Binder mutations against a single-stranded DNA-binding protein: a study in side-chain fit

The target is a single-stranded DNA-binding protein from Bacteroidota, a member of a family known for coating exposed single strands of DNA; the sequence shown may be one domain of it.

Target sequence: MAGVNKVILIGNLGADPEVRHLQNGASVANFRIATSETYKDRQTGERREQTEWHNLVAWRGLAEITEKYLRKGSKVYVEGKLRTRQWQDKDGNTKYTTEIHLDELTMLDRPNDGGAAPQRASAPAAQGATAASGPADATMEDDDLPF

The binder is a minibinder of 63 residues, built from three helices joined by short loops.

Starting design: PLPPLSPDDPNFLEAFDDVMYDMWDALTQPPGDFNEGAARYYSPEDLARFNRDMDAYERLRRQ

Folding the sequences together gives this model.
Amino acid sequence: MAGVNKVILIGNLGADPEVRHLQNGASVANFRIATSETYKDRQTGERREQTEWHNLVAWRGLAEITEKYLRKGSKVYVEGKLRTRQWQDKDGNTKYTTEIHLDELTMLDRPNDGGAAPQRASAPAAQGATAASGPADATMEDDDLPF
Amino acid sequence: PLPPLSPDDPNFLEAFDDVMYDMWDALTQPPGDFNEGAARYYSPEDLARFNRDMDAYERLRRQ
């Protein structure tokens, strides 16, 4: 093997997934997740946040899980491979879209702590619970999604 | 058309990853619904074989 192509991400969905069904019964899903990192600028001491959006593709069994259980805001752990495809926009410009084709998906926002009965309803500790409001709007642009 | 593949091929998993990528690429070509996009490149027989090969792919990956 000349190298390794592996992506591991934990993030939140920015919108409900798009799922398509081929005539032979196979399903494919396409959706986006956001990952964020907070770091301290060494020069200014300011806390900064950087958010990255990732385009995901899932086939058949994973697509069915996505269709049935995932929605805007769902938190997932995923593993997959990077693939870049080329397409042309309506003006004839060549564009490239990098997508992660999933091998594994695990739902993380199910209550399964086995511990005390926490007060999770509207807890103030749900910081970033509305984080999808800003990034979700940005993911509505068609530049990276030609269909 | 789909390339001939066998689940017994030692490179089957890697080759089928490429098949899935090519299918997704075909589905994302403009315009119309996605079944029309797939039909431009794949016969109904190809799609049936794709589904059977995906069964094998999913099985082998769980090992």
């Amino acid at each position: 093997m000349a190298g390794v192509n592996k992506v591991i991400l934990i993030g939140n969905l920015g919108a409900d997934p798009e799922v398509r069904h081929l005539q032979n019964g196979a399903s494919v899903a396409n959706f986006r997740i956001a990952t964020s990192e907070t770091y301290k600028d060494r020069q200014t001491g300011e806390r900064r946040e950087q958010t990255e959006w990732h385009n995901l593709v899932a086939w058949r069994g994973l697509a069915e899980i996505t269709e049935k259980y995932l929605r805007k805001g769902s938190k997932v752990y995923v593993e997959g491979k990077l693939r870049t495809r080329q397409w042309q926009d309506k003006d004839g410009n060549t564009k490239y879209t990098t997508e992660i084709h999933l091998d594994e998906l695990t739902m993380l926002d199910r209550p399964n702590d086995g511990g005390a009965a926490p007060q999770r309803a509207s807890a103030p500790a749900a910081q970033g619970a509305t984080a999808a409001s800003g990034p979700a709007d940005a993911t509505m642009e068609d530049d990276d999604l030609p269909f | 058309p789909l390339p001939p593949l066998s689940p017994d091929d030692p490179n089957f998993l890697e080759a089928f990853d490429d098949v899935m990528y090519d299918m997704w690429d075909a589905l994302t070509q403009p315009p119309g619904d996605f079944n029309e996009g797939a039909a431009r490149y794949y016969s109904p027989e190809d799609l049936a074989r794709f589904n059977r090969d995906m069964d094998a792919y999913e099985r082998l990956r769980r090992q």

Every structure described here is a computed model, and every change in binding is a model's estimate from the predicted interface, not a laboratory measurement.

The site lies mostly on the target's strands and mixes greasy and charged surface. Leu22, Val28, Val57 and the broad ring of Trp59 offer nonpolar contact. Around them stand the basic residues Arg20, Arg60, Lys81, Arg83 and Arg85, with the acidic Glu99 and Asp103 nearby. In the starting model, the binder's helix 1 supplies Met20, Met23 and Trp24 to the nonpolar patch, Leu27 to Leu22, and Asp17 and Asp18 to Lys81 and Arg83. Helix 2 brings Phe34 and Asn35 to the stretch from Arg20 to Gln23. Helix 3 sets Phe50 and Met54 against Trp59, pairs Asp55 with Arg60, and pairs Arg61 with Asp103. This design is the first current lead.

The first step is Tyr21Met + Asn35Gly, in helices 1 and 2. The pair is predicted to bind worse than the current lead, which stays unchanged. Tyr21 lies over the target's Arg83, Thr84 and Arg85 and hydrogen-bonds to the backbone of Thr84; Met21 keeps the packing but not the hydrogen bond. Asn35 hydrogen-bonds to the backbone of Gln23, whereas Gly35 has only a marginal contact with Arg20. Glycine has no side chain to replace that bond, which may contribute, but the two mutations are not separated.

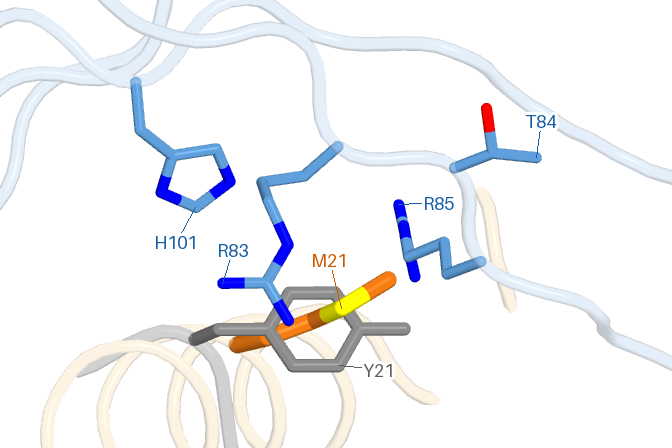
Close-up of Tyr21Met, with the old side chain in gray, the new one in orange and the target's Arg83, Thr84, Arg85 and His101 in blue. Dashes in these pictures mark polar contacts in a single prediction; the description keeps to bonds found in a majority of the models.

Next comes Glu14Phe, a single mutation in helix 1. It comes out far behind in the prediction, and the lead is kept. Glu14 has no lasting contact with the target, so no lost interaction accounts for the result. With Phe14 the model no longer places the binder with confidence, and new contacts cannot be read. A large nonpolar ring in place of a charged side chain may be unwelcome here, but the contacts themselves do not explain the drop.

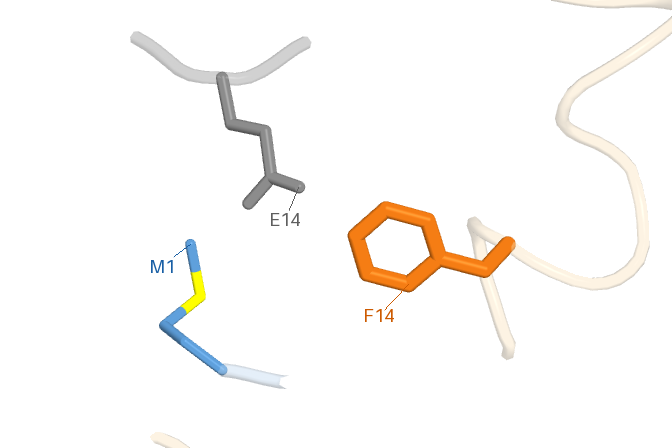
Close-up of Glu14Phe, with the variant laid onto the earlier design's pose and the target's Met1 drawn.

The following step pairs Leu27Ser in helix 1 with Leu47Glu in helix 3. Together they are predicted to impair binding severely, so neither is carried forward. Leu27 rests against the target's Leu22, while Leu47 packs on Gln23 and Asn24 and its backbone hydrogen-bonds to Asn24. The variant has no dependable placement. Both mutations put a polar or charged group where a nonpolar one made contact, a likely cost, though its division between the two is unknown.

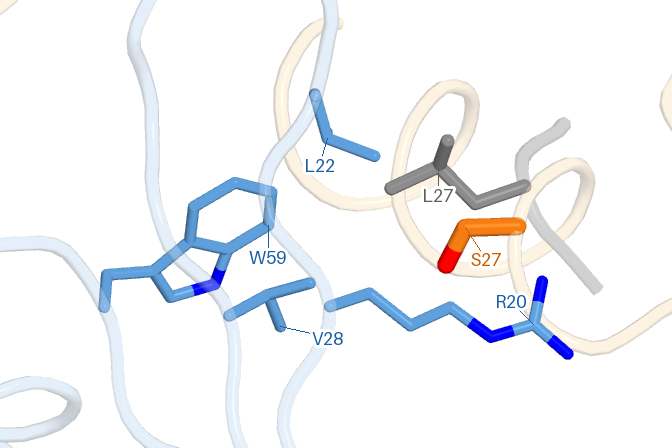
Close-up of Leu27Ser, with the target's Arg20, Leu22, Val28 and Trp59 drawn.

Glu14Asn + Leu47Ile is the next step. It comes out about level with the current lead in the prediction, and the lead is left as it was. Asn14, like Glu14, has no steady contact with the target. Ile47 still packs on Asn24 but loses Gln23 and the backbone hydrogen bond. Elsewhere, Asp25 gains a salt bridge with Arg85 and Pro31 reaches Trp87, while Asn35 loses its hydrogen bond to the backbone of Gln23. Ile47 is close to Leu47 in size and greasiness, which probably helps keep the balance even.

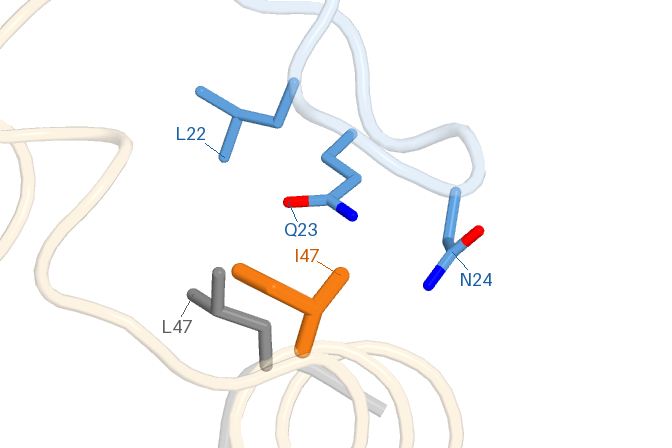
Close-up of Leu47Ile, with the target's Leu22, Gln23 and Asn24 drawn.

Trp24Tyr + Glu58Val joins a mutation in helix 1 to one in helix 3. The combination is predicted to bind worse, and the lead does not change. Trp24 is among the most connected residues of the interface: it packs on the target's Val28, Asn30, Val57, Glu99 and His101 and hydrogen-bonds to Glu99. Glu58 merely grazes Arg60 and Gly61 at this stage. The variant's pose is too uncertain to show what replaces these contacts. Tyrosine is smaller than tryptophan and may fill the patch less fully, but Glu58Val could share the blame.

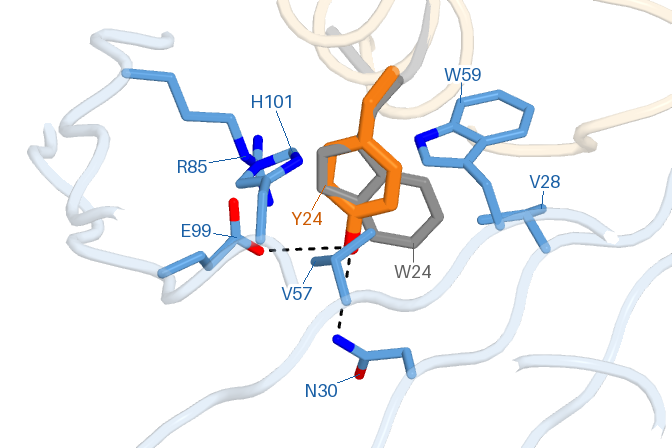
Close-up of Trp24Tyr, with the target's Val28, Asn30, Val57, Trp59, Arg85, Glu99 and His101 drawn.

Leu27Pro returns to helix 1 as a single mutation. Binding is predicted to be far worse, and Leu27 stays in the lead. The residue packs on the target's Leu22, and with proline the modelled complex loses its reliable arrangement. Proline is nonpolar, so greasiness alone cannot be the issue; it is, however, poorly suited to the middle of a helix, and a disturbed helix is the likeliest reason.

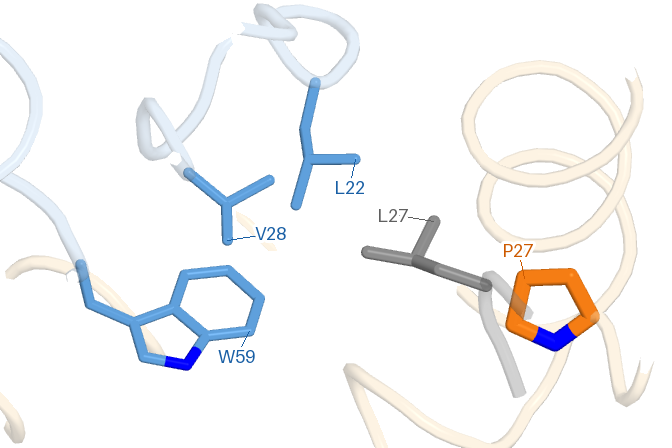
Close-up of Leu27Pro, with the target's Leu22, Val28 and Trp59 drawn.

The next mutation, Tyr21Glu, also stands alone. It comes out behind the current lead in the prediction and is dropped. Glu21 forms a salt bridge with the target's Arg83, but the packing over Arg83, Thr84 and Arg85 goes, as does the hydrogen bond to the backbone of Thr84. Asp17 now pairs with Arg83 and Pro30 packs on Trp87, while Asn35 loses its bond to the backbone of Gln23. One new charge pair seems not to repay the loss of a broad side chain lying across the site.

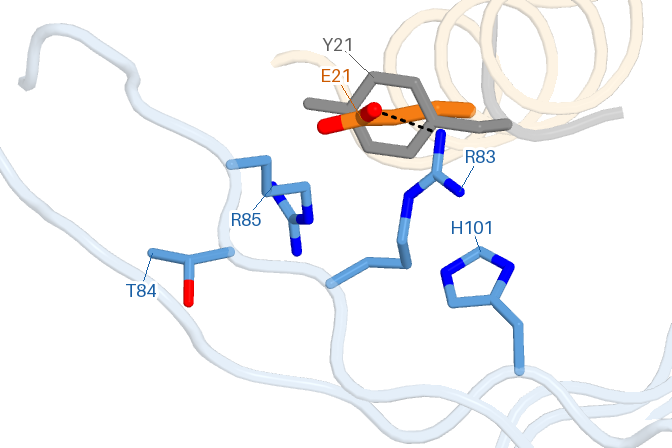
Close-up of Tyr21Glu, with the target's Arg83, Thr84, Arg85 and His101 drawn.

Asp25Ile + Glu58Val follows, again linking helix 1 and helix 3. The pair is predicted to bind far worse, so the lead stands. In the lead, Asp25 is only at the margin of Arg85 and Gln86, and Glu58 is similarly peripheral to Arg60 and Gly61. No trustworthy contacts can be read for either replacement. Both mutations remove a negative charge from a neighborhood rich in arginine, which may matter more than the slight contacts suggest, but neither is tested alone.

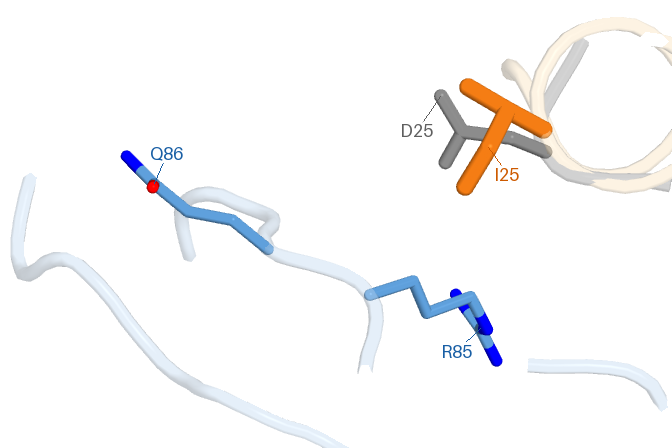
Close-up of Asp25Ile, with the target's Arg85 and Gln86 drawn.

Glu14Phe now reappears, joined by Phe50Val in helix 3. Their combined effect is predicted to be far worse than the lead, and neither is kept. Phe50 packs on the target's Trp59, and valine offers a smaller surface with no aromatic ring. The model gives no firm pose for the variant. Since Glu14Phe alone already has a far worse prediction, this step says little about Phe50Val.

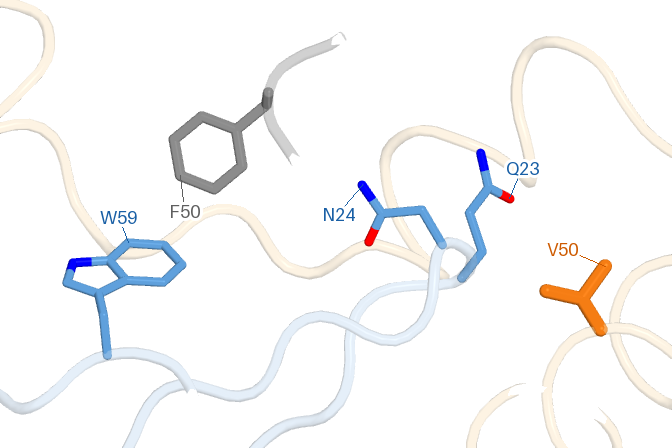
Close-up of Phe50Val, with the variant laid onto the earlier design's pose and the target's Gln23, Asn24 and Trp59 drawn.

Glu14Ile + Tyr57Phe changes the same helix 1 position and a neighbor of Arg61 in helix 3. It falls far behind the current lead in the prediction, and the lead is retained. Glu14 has no steady contact to lose, and Tyr57 has only a fringe contact with the target's Lys81 and Asp103. The placement of the variant is unreliable. Phenylalanine lacks tyrosine's polar hydroxyl, and Ile14 is another nonpolar replacement for a charge, but the weak starting contacts leave the size of the drop unexplained.

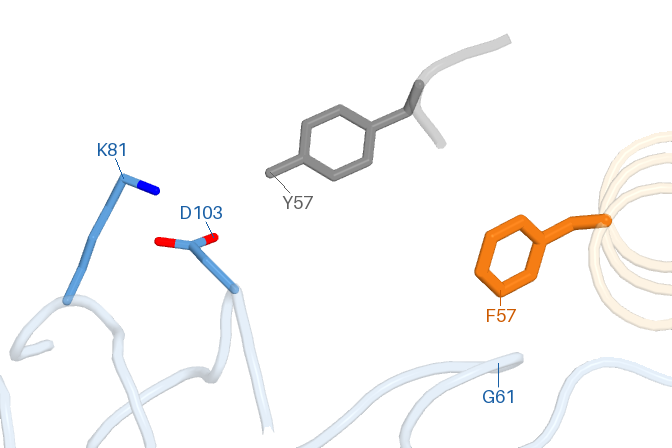
Close-up of Tyr57Phe, with the variant laid onto the earlier design's pose and the target's Gly61, Lys81 and Asp103 drawn.

Glu58Asp + Arg61Tyr alters two nearby positions in helix 3. The double mutation is predicted to impair binding strongly, and the lead carries on unaltered. Arg61 packs on the target's Asp103 and forms a salt bridge with it; Tyr61 has no positive charge to offer in return. Asp58 keeps the negative charge of Glu58 on a shorter side chain. The loss of the Arg61 pair is a plausible reason, although the variant's uncertain pose and the second mutation prevent a firm assignment.

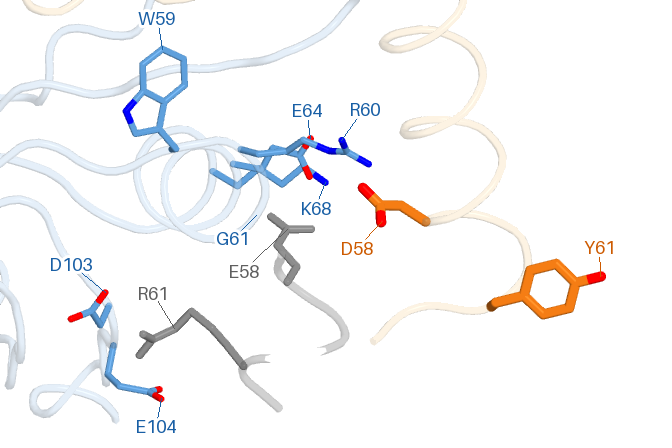
Close-up of Arg61Tyr and Glu58Asp, with the variant laid onto the earlier design's pose and the target's Trp59, Arg60, Gly61, Glu64, Lys68, Asp103 and Glu104 drawn.

The next step, Phe50Tyr + Asp55Glu, stays in helix 3. It is predicted to bind far worse, and both original residues remain in the lead. Phe50 packs on the target's Trp59, and Asp55 makes a salt bridge with Arg60. Glutamate preserves the charge at 55, while tyrosine preserves the ring at 50 but adds a polar hydroxyl, perhaps awkward against a nonpolar surface. The model settles on no clear pose, so the contacts cannot show which mutation matters.

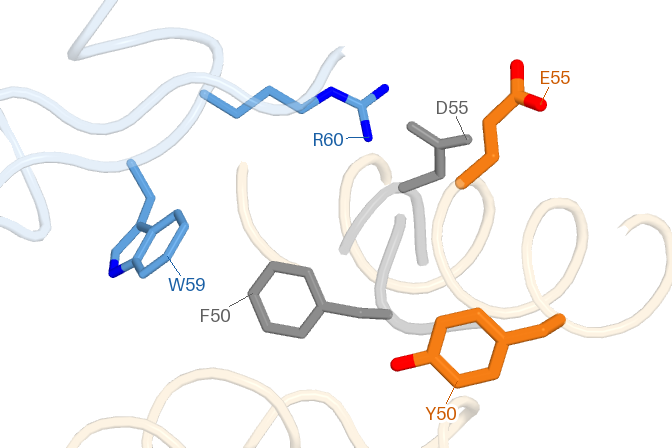
Close-up of Phe50Tyr and Asp55Glu, with the variant laid onto the earlier design's pose and the target's Trp59 and Arg60 drawn.

Met20Arg + Leu27Val comes next, with both mutations in helix 1. The pair is predicted to bind better, and both become part of the new current lead. Arg20 of the binder still packs on the target's Trp59, as Met20 did, and adds a salt bridge with Asp103 and a hydrogen bond to the backbone of Leu102, despite sitting near the like-charged Lys81. Val27 keeps the contact with Leu22. Around them, Trp24 gains Trp59, Pro30 gains Trp87, and Tyr21 trades Thr84 and Arg85 for His101. The opposite charges of Arg20 and Asp103 probably help, but the two mutations arrive together and share the credit.

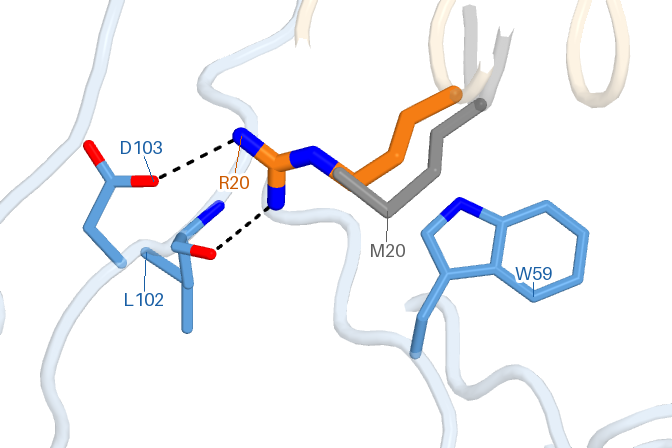
Close-up of Met20Arg, with the target's Trp59, Leu102 and Asp103 drawn.

On this new lead, the next step is Gln29Asn + Phe34Arg, in a loop and in helix 2. It is predicted to bind worse, and the lead is not replaced. Phe34 packs on the target's Arg20 and Val28; Arg34 finds no stable partner. Gln29 only brushes Gln86, Trp87 and Gln88, and Asn29 loses even that. Asn35 also gives up Leu22 and Gln23, while Met23 gains Leu22 and Val27 gains Arg20. Bringing a positive charge toward the target's own Arg20 is a likely drawback, though Gln29Asn is not ruled out as a contributor.

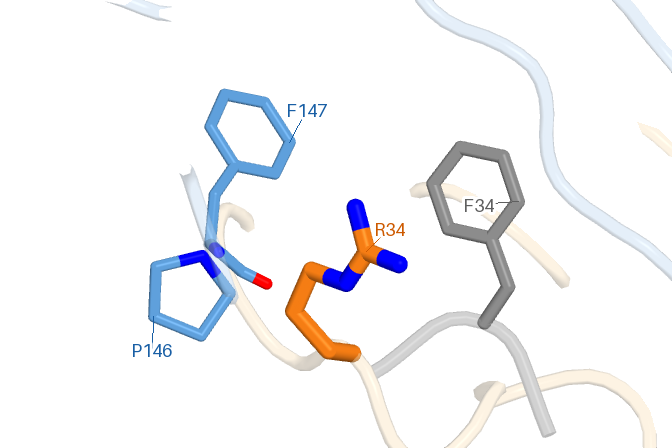
Close-up of Phe34Arg, with the old binder laid onto the new pose and the target's Pro146 and Phe147 drawn.

Tyr21Met + Asp55Glu combines two mutations already seen in other company. This time they are predicted to improve binding, and both are carried forward. Met21 packs on the target's Lys81, Arg83 and His101, one residue more than Tyr21 touches in the preceding lead. Glu55 keeps the salt bridge with Arg60 and now packs on it as well, perhaps because its side chain is longer. The binder's Arg20 loses its packing on Trp59. Neither mutation can be credited alone, and their earlier results belong to a different lead and different partners.

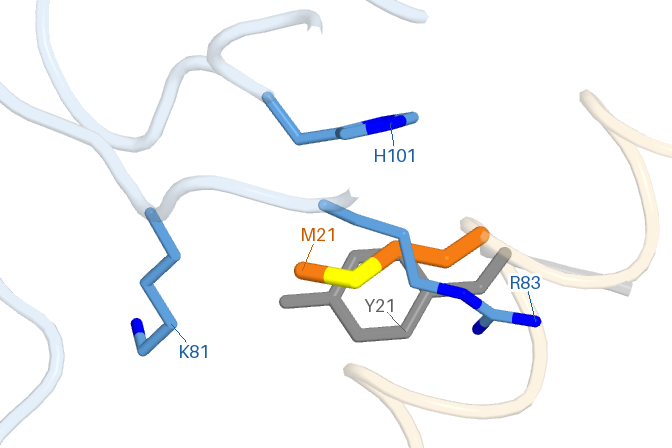
Close-up of Tyr21Met, with the target's Lys81, Arg83 and His101 drawn.

The next step, Asn35Asp + Glu55Asp, shortens the new Glu55 again while changing helix 2. The outcome is predicted to be far worse, so Asn35 and Glu55 both stay. Asp35 retains the hydrogen bond to the backbone of Gln23 and packs on that residue, but leaves Leu22. Asp55 retains the salt bridge with Arg60 without the added packing. A charged group in place of neutral Asn35 may sit less well beside Leu22, yet these modest contact changes do not account for so large a fall.

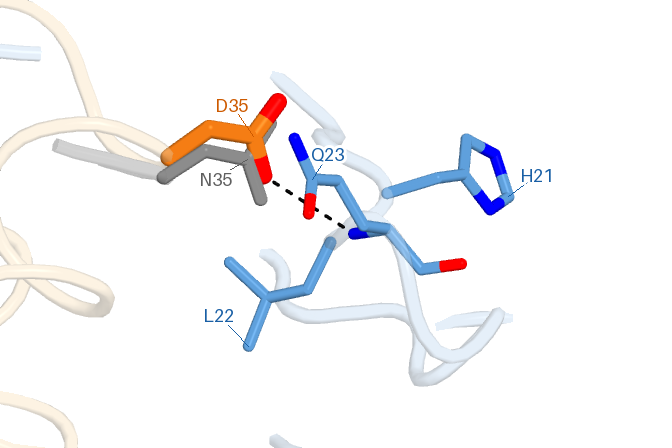
Close-up of Asn35Asp, with the target's His21, Leu22 and Gln23 drawn.

Pro30Met + Glu58Lys changes a loop residue and a helix 3 residue. Binding is predicted to be far worse, and the lead holds. Pro30 packs on the target's Trp87. Glu58, peripheral in the starting design, now packs on Arg60, forms a salt bridge with it and hydrogen-bonds to the backbone of Gly61. Lysine reverses the charge, so repulsion from Arg60 is a likely reason, but the variant lacks a confident pose and Pro30Met may also contribute.

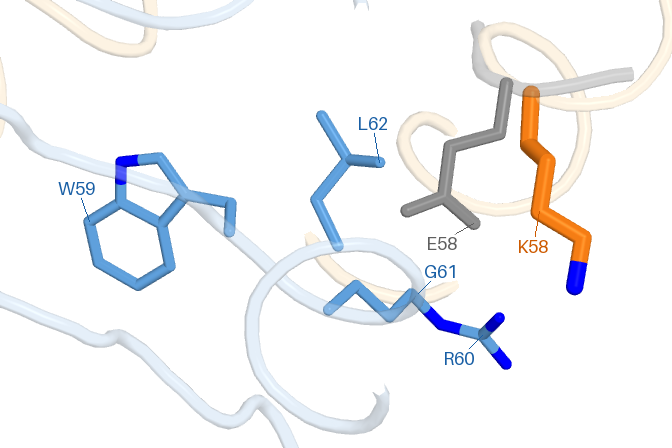
Close-up of Glu58Lys, with the variant laid onto the earlier design's pose and the target's Trp59, Arg60, Gly61 and Leu62 drawn.

Ala48Val is a single mutation in helix 3. It comes out ahead in the prediction and joins the current lead. Ala48 is just within reach of the target's Asn24, whereas Val48 packs on it, and a hydrogen bond forms between the two residues' backbones. Valine's larger side chain probably fills space that alanine leaves open. With no other mutation present, the predicted gain belongs to this substitution.

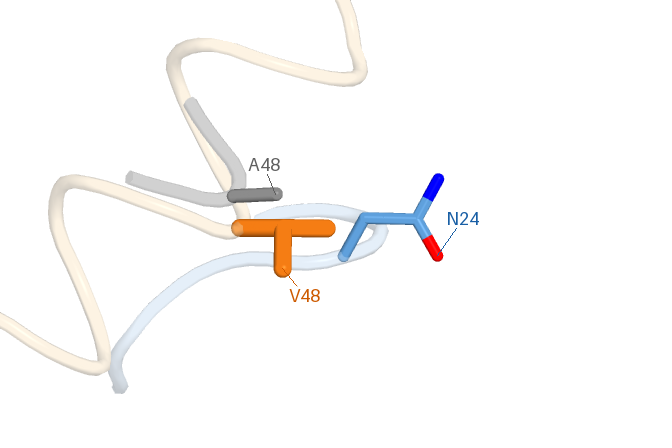
Close-up of Ala48Val, with the target's Asn24 drawn.

Val27His brings another single change to helix 1. It is predicted to bind worse, and Val27 remains. His27 still packs on the target's Leu22, and Phe34 joins it there, while Gln29 gains a hydrogen bond to the backbone of Gln86. Against this, Trp24 loses Trp59, Asp25 loses its salt bridge with Arg83, and Asn35 loses Leu22. A more polar side chain facing leucine is probably a poorer match than valine.

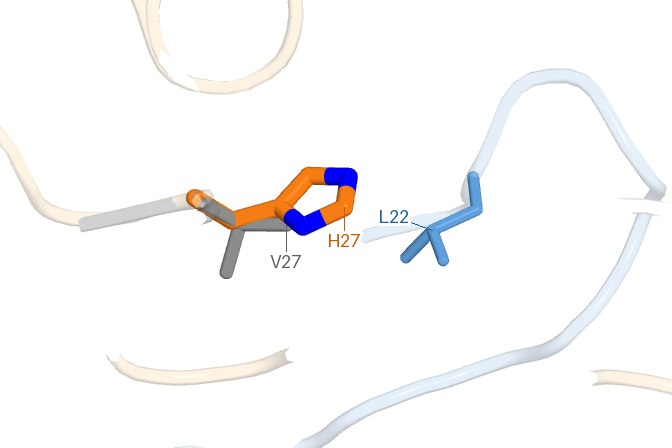
Close-up of Val27His, with the target's Leu22 drawn.

The best design is therefore the lead that entered this last step. It carries Met20Arg, Tyr21Met, Leu27Val, Ala48Val and Asp55Glu, and is predicted to bind far better than the starting design, with a confidently modelled interface.

Final design: PLPPLSPDDPNFLEAFDDVRMDMWDAVTQPPGDFNEGAARYYSPEDLVRFNRDMEAYERLRRQ

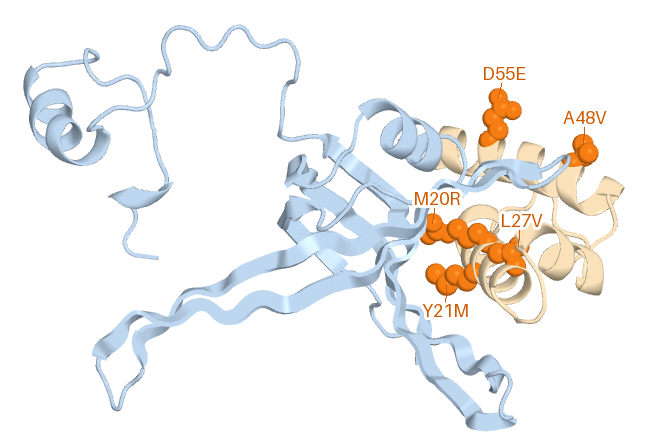
The whole final complex, with the target in pale blue, the binder in pale orange and the side chains that differ from the start as orange spheres.

What this target wants, as far as the predictions show, is a nonpolar core ringed by well-placed charge. At the center, Trp24 covers Val28, Asn30, Val57, Trp59 and His101 and hydrogen-bonds to Glu99, while Met23, Phe50 and Met54 pack on Trp59. The predictions favor keeping large nonpolar or aromatic side chains here, although the replacements tried at 24 and 50 always came with another mutation. Position 27 favors a compact aliphatic residue against Leu22: valine sits in the best design, while proline and histidine each do worse alone. Position 34 appears to prefer an aromatic ring to a positive charge, and position 48 gains from valine over alanine.

Around the core, charge should oppose charge. Acidic residues at 17, 22, 25, 55 and 58 face Lys81, Arg83 and Arg60, and basic residues at 20 and 61 face Asp103. Glutamate at 55 belongs to the best design, but its separate contribution is unproven. At 21, coverage seems to count for more than a single charge pair: glutamate alone is predicted to bind worse than tyrosine, while methionine's result varies with the surrounding design and its partner mutation. Asparagine at 35 remains the favored choice for reaching the backbone of Gln23, though neither alternative was tested alone.

The predictions advise against placing a positive charge near Arg20 or Arg60, removing the acids that face the arginines, or putting proline within helix 1. They also advise against phenylalanine at 14, even though that position does not touch the target; asparagine there, paired with Leu47Ile, makes little difference. A residue outside the interface can still matter, and a new salt bridge does not guarantee a better predicted binder.